# Designing a minibinder against a DUF1439 protein

The binder covers a largely hydrophobic surface of a DUF1439 domain-containing protein from Xanthomonadaceae, where strands and their connecting loops lie beside a helix. All structures and outcomes here are a model's predictions, untested by experiment.

Target sequence: MRTRRRFLVAALAGTATLALAGCETLNTVTGLLGNQINFTQPQLQRYLNQSFPREFDKLGGLVSATLTNPRLSIPSGDDRLRLDFDIGVSALGARDVSRGHFALASRLRYDPATRGLHLDNPEILSVDVPGSGSLMSGGTRQLVNTVLAEYARSEPVYRIDNDILQRLPASKRIGSTQIEDGRVVIHLQ

Starting binder: QNKSKLRILKEALDFLKEEAEKSDDPEEKEIFKEGMKVVRQAMKTVINPKGRGKLVKDVKKLLKKLKKSKDNRFKLLIYFFILLIIFVFDN

The two are predicted to dock like this:
Amino acid sequence: MRTRRRFLVAALAGTATLALAGCETLNTVTGLLGNQINFTQPQLQRYLNQSFPREFDKLGGLVSATLTNPRLSIPSGDDRLRLDFDIGVSALGARDVSRGHFALASRLRYDPATRGLHLDNPEILSVDVPGSGSLMSGGTRQLVNTVLAEYARSEPVYRIDNDILQRLPASKRIGSTQIEDGRVVIHLQ
Amino acid sequence: QNKSKLRILKEALDFLKEEAEKSDDPEEKEIFKEGMKVVRQAMKTVINPKGRGKLVKDVKKLLKKLKKSKDNRFKLLIYFFILLIIFVFDN
Repeated sequence: MRTRRRFLVAALAGTATLALAGCETLNTVTGLLGNQINFTQPQLQRYLNQSFPREFDKLGGLVSATLTNPRLSIPSGDDRLRLDFDIGVSALGARDVSRGHFALASRLRYDPATRGLHLDNPEILSVDVPGSGSLMSGGTRQLVNTVLAEYARSEPVYRIDNDILQRLPASKRIGSTQIEDGRVVIHLQ
Repeated sequence: QNKSKLRILKEALDFLKEEAEKSDDPEEKEIFKEGMKVVRQAMKTVINPKGRGKLVKDVKKLLKKLKKSKDNRFKLLIYFFILLIIFVFDN
């Protein structure tokens, strides 16, 4: 009897601790009351950290890419975010036959079909390959931007939590997405 | 969609053709031309998936030639080029 009561109290205390640690969730809820959903840079960085490393295997693993070390920034006075990450290439069973450092800038848009944020008009800023210098000559830039645009069209970079979507009033919809004051701001309409 | 995939591959083909024409190194020219074979086979495979087996074979051949190259800058460029080409395939 007393052992079960002590376990129930410990479970409730653990739940209360998780609720206090969820201050970021409360900030999102406050944004809903103000007709906005706001994400700060630390919130987005935490999401990215949980989503990486990301691995893409192609042609039965003949070639693969591993994305690591995501860093998101929102430069002051800018309407675009910056995303830096590393790409490692593995081929013919050998790991890390090539590595690069990538930086891109992009606006964001919401797509109701994916329920997620997609890059909008992404642009590669740099591709740095150790021992090779920059690969960002004209033809390389164009090809990379074409690939980024295709990825941005079909794949979200952040999927909005169903809990957030379910809290929306039935009459409200996700409208524009903007970068303002160092935050990603989703306006409700 | 297949249309956007073919557009990416056409841009890649044009890039390789230009680089092969600009190079004065026979080894580089050969590797760029093998890259063009990979891109052409990738374009065929977008249209008809039965071409995947030949695509894998062509990519293996290119990778083996690239592994033998002693020019590390050129190797890294081609590895990243292969990454971009393979990106257009779903699996």

Each variant adds binder mutations to the working design, the best one so far.

## The target's strands and neighbouring helix

If you try A12L+I86K, what predicted outcome would you anticipate?

Result: A decline. Binder position 12 meets target L143 either way, while position 86, in helix 4, keeps target K58 but loses L59 and V63. A positive charge beside K58 may be unfavourable, though the larger leucine could also contribute.

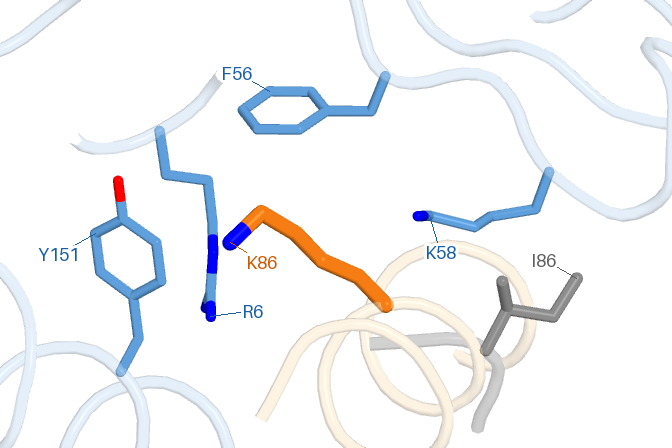
I86K near target F56 and K58, with the old binder overlaid on the new pose (old side chain gray, new orange, target blue). Only one of the repeated predictions is pictured each time, with dashes for its possible hydrogen bonds; the text follows the consensus of the predictions, so the two can differ.

What does F89R+N91E do to the modelled strength of the complex?

Result: Nothing notable, so neither mutation is kept. Both original residues only graze target K58, and their charged replacements find no lasting partner.

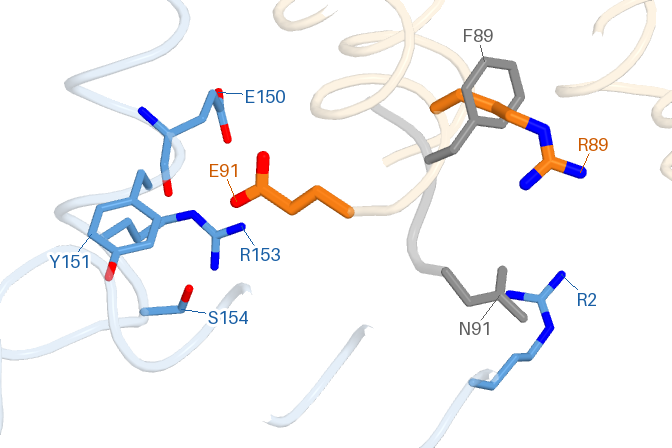
F89R+N91E near target E150, Y151 and R153, with the old binder overlaid on the new pose.

Is V59I+L83V expected to bind more tightly or more loosely than the working design?

Result: More loosely. Binder position 59 keeps target L62 but loses target L59. Binder L83 rests on target A65, whereas valine only brushes V63 and V89, perhaps being too short to fill this space.

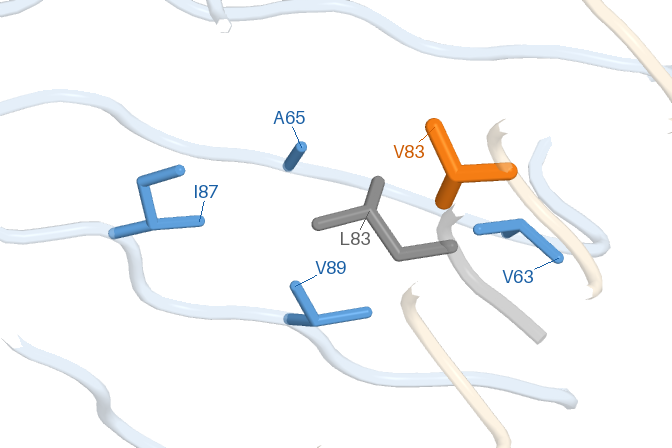
L83V with target V63, A65, I87 and V89.

Does E11M+L76F weaken or strengthen predicted binding?

Result: It strengthens it, and both mutations join the working design. Binder position 11 trades a hydrogen bond to target T146 for wider packing along Q142, L143 and T146. At binder position 76, the ring keeps target V129 and adds L135. Either gain in nonpolar contact could account for the improvement.

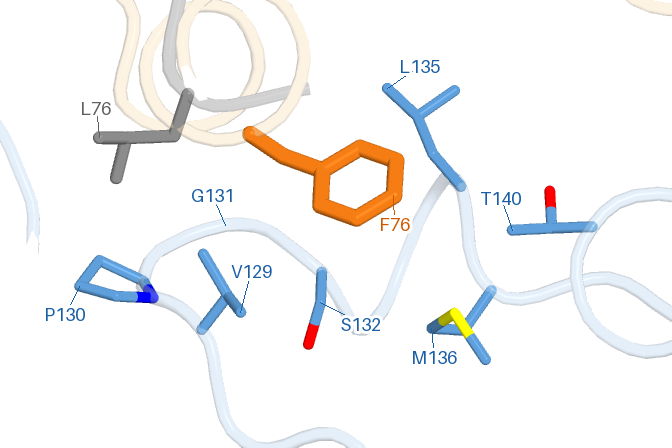
L76F with target V129, S132 and L135.

Does R52E+I82L compromise modelled recognition of the target?

Result: Yes, recognition suffers. Binder position 52 only skims target L59 before and after, and position 82 stays against target V63. These contacts leave the decline unexplained.

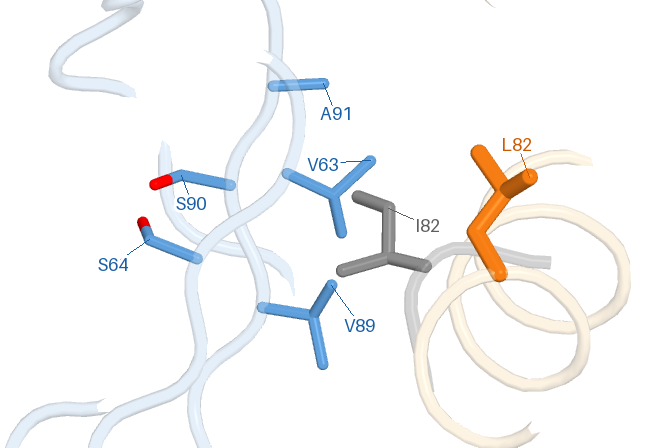
I82L with target V63, V89 and A91.

## The flanking loops and the surface between them

What would you expect the model to predict for F15V+V56L?

Result: An improvement, and both mutations carry forward. Binder V15 settles against target G139, where phenylalanine only grazes S137 and T140. In helix 3, the longer L56 keeps target L59 and reaches L62. Either may fit better, and binder R52 also gains a hydrogen bond to the target's K58 backbone.

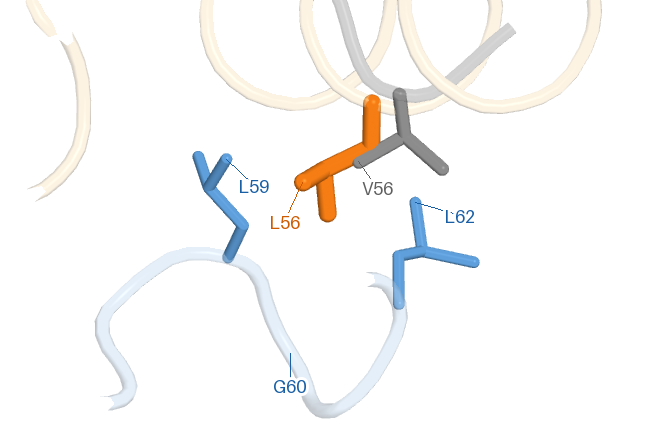
V56L with target L59, G60 and L62.

What does R73G+L77F do to the computed strength of the complex?

Result: It weakens it. Binder R73 lies against target L135 and hydrogen-bonds to the S134 backbone; glycine offers only a backbone bond to S132. Binder position 77 moves from brushing target L135 to resting on T140. Losing arginine's grip on the loop is a plausible cause.

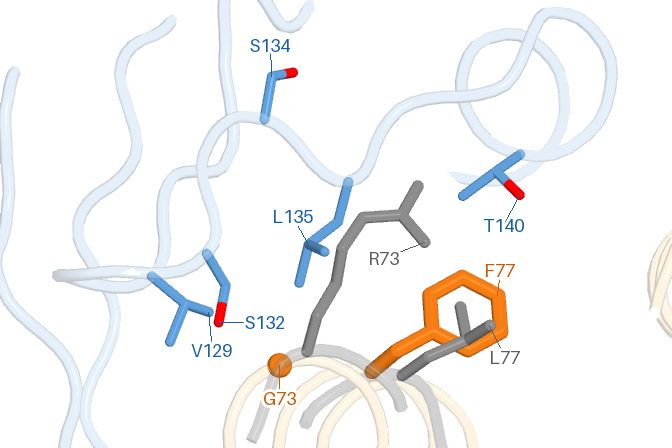
R73G+L77F with target S132, S134, L135 and T140.

Is S4M+K60R predicted to bind more tightly or more loosely?

Result: Neither, and the working design stands. Binder position 4 exchanges a hydrogen bond to target E150 for packing against it. At binder position 60, arginine leans on target L62 much as lysine does.

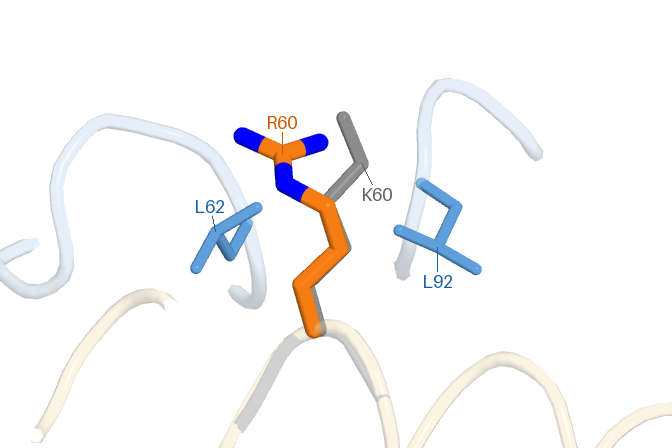
K60R with target L62 and L92.

Does F76W+L77A weaken or strengthen expected binding?

Result: It weakens it greatly. In the working design, binder F76 now nestles among target V89, S98, R99, G100, F102, V129 and L135. Tryptophan gains V97 but loses R99, G100, F102 and L135. The binder shifts, and its position 77 leaves target L135 for F7. The larger ring may not fit, although the alanine could share the blame.

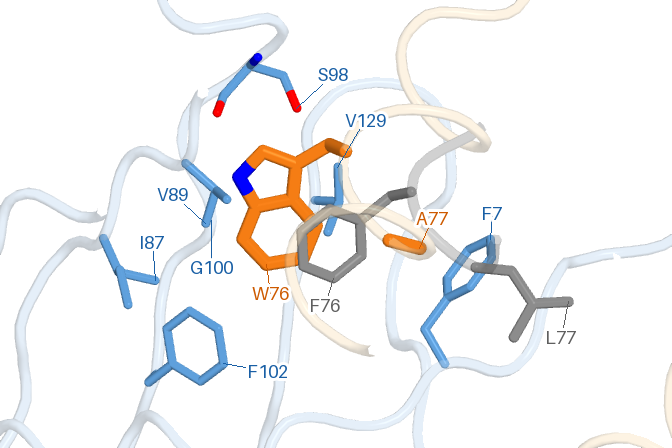
F76W+L77A with target F7, V89, F102 and V129.

Does M11S+F76M compromise predicted recognition?

Result: Yes, severely. Binder S11 merely brushes target L143, giving up methionine's spread along the helix. Binder M76 loses target R99, G100 and F102, suggesting that a flexible chain covers this patch less well than a flat ring.

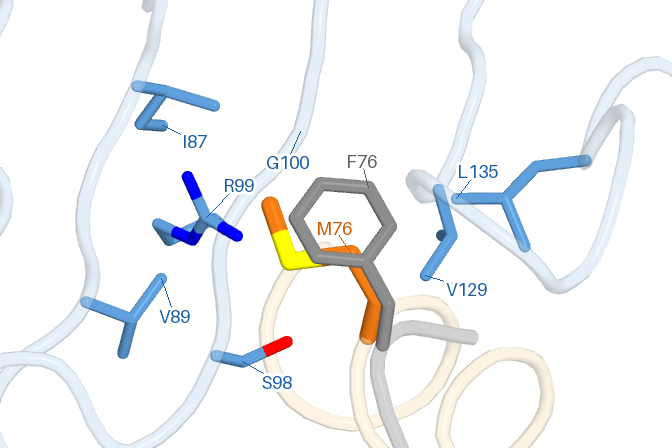
F76M with target V89, R99, G100 and V129.

If you try L55A+R73M, what computed outcome would you anticipate?

Result: A decline. Binder M73 spreads over target V129 and the S132–L135 loop, but cannot donate arginine's hydrogen bond to S134, which may matter. Binder position 55 also loses its faint touch on target L59, and nearby helix 3 contacts thin out.

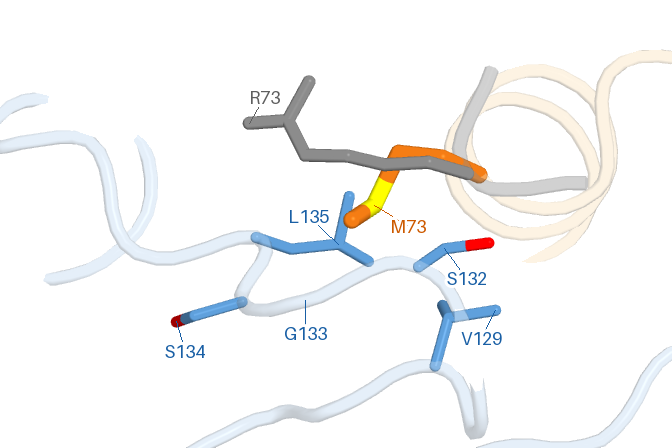
R73M with target V129, S132, S134 and L135.

## The strands beneath binder helix 4

What does V59Q+L83P do to the predicted strength of the complex?

Result: It weakens it sharply, and the binder changes position. Polar binder Q59 only grazes target L59, where valine presses on L59 and L62. Binder position 83 loses target A65, and proline, lacking a backbone NH, probably distorts helix 4.

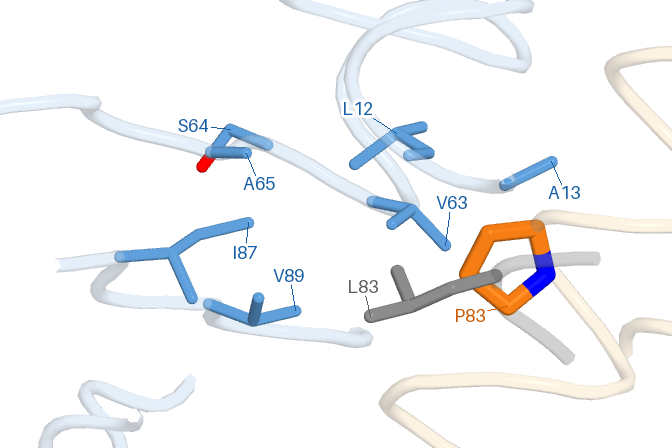
L83P with target V63, A65 and V89.

Is F80E+L84G modelled to bind more tightly or more loosely?

Result: Far more loosely. Binder F80 and L84 cover target V144 and L143. After mutation the binder moves, with E80 against target I87 and F102 and G84 scarcely touching anything. Burying a charge and removing a hydrophobic side chain are both likely costs.

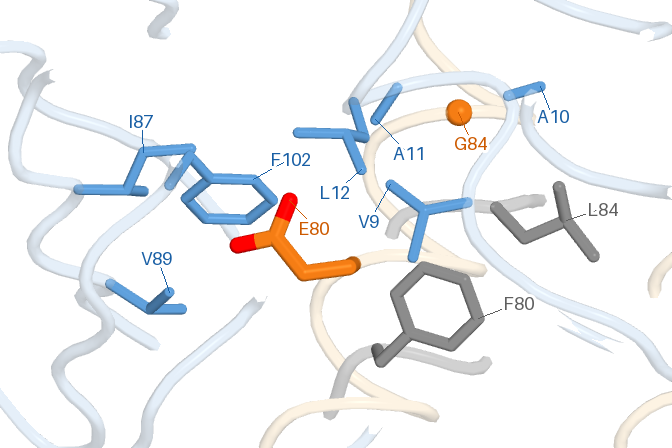
F80E+L84G with target A10, A11, I87 and F102.

Does V39A+I86G weaken or strengthen computed binding?

Result: It strengthens it, and both mutations are kept. Binder position 39 has no stable target contact either way. Glycine gives up isoleucine's packing on target F56, K58, L59 and V63, yet binder L83 gains target V63 and S64, and binder F87 gains target F56. Removing bulk may let these neighbours settle closer, though V39A could act indirectly.

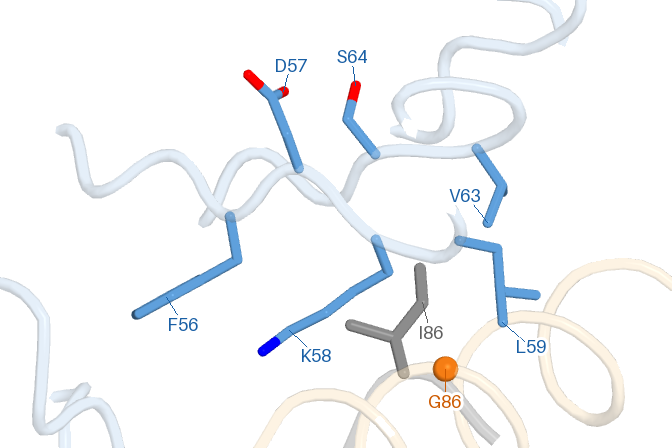
I86G with target F56, K58, L59 and V63.

Does Y79F+F87L compromise expected recognition?

Result: Yes, recognition declines. Binder position 79 keeps target V89, A91, V97 and S98 without its hydroxyl. Binder position 87 keeps target K58 but loses F56, making that lost aromatic contact the likelier cause.

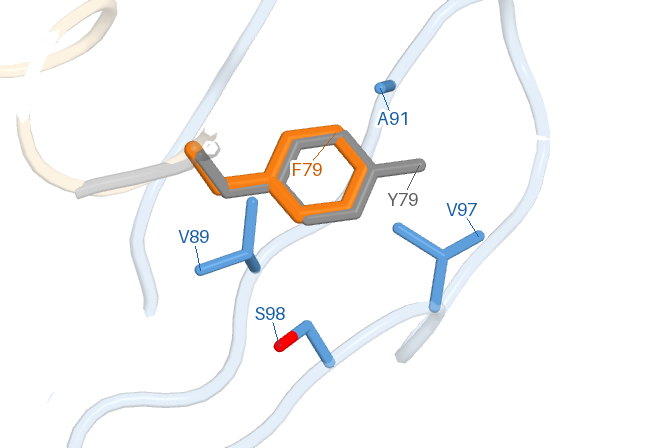
Y79F with target V89, A91, V97 and S98.

What prediction would you anticipate for Y79I+N91S?

Result: Essentially no change, so the variant is set aside. Binder I79 keeps target V89, A91 and V97 and swaps S98 for V63, suggesting that a ring is optional here. Binder position 91 loses only glancing contact with target K58 and Y151.

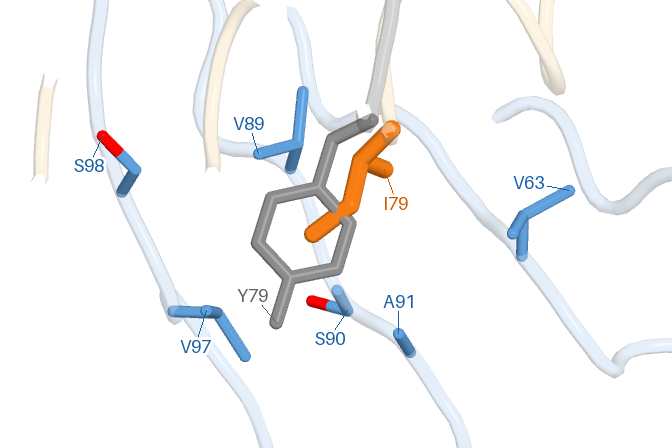
Y79I with target V63, V89, A91 and V97.

## The whole interface

The best design combines E11M+L76F, F15V+V56L and V39A+I86G, and is predicted to bind far better than the starting binder.

Final sequence: QNKSKLRILKMALDVLKEEAEKSDDPEEKEIFKEGMKVARQAMKTVINPKGRGKLLKDVKKLLKKLKKSKDNRFKFLIYFFILLIGFVFDN

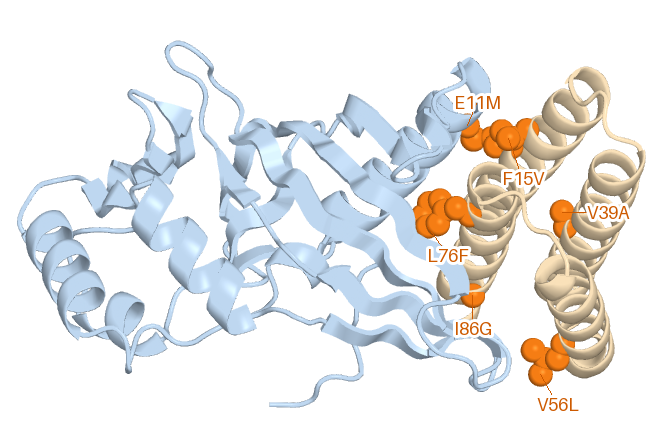
The final complex, with the target pale blue, the binder pale orange and the mutated side chains as orange spheres.

Because mutations come in pairs, preferences at single positions are inferences. The predictions favour a hydrophobic face on binder helix 4: phenylalanine at 76, tyrosine or isoleucine at 79, aromatic rings at 80 and 87, and leucines at 83 and 84, with little bulk at 86. Around this core, they favour binder M11 and V15 against the target helix, aliphatic binder L56 and V59 against target L59 and L62, and binder R73 donating a hydrogen bond to the target's S134 backbone.

They disfavour variants with a charge at binder position 80 or 86, proline or valine at 83, glycine at 84, tryptophan or methionine at 76, or polar replacements for M11 and V59.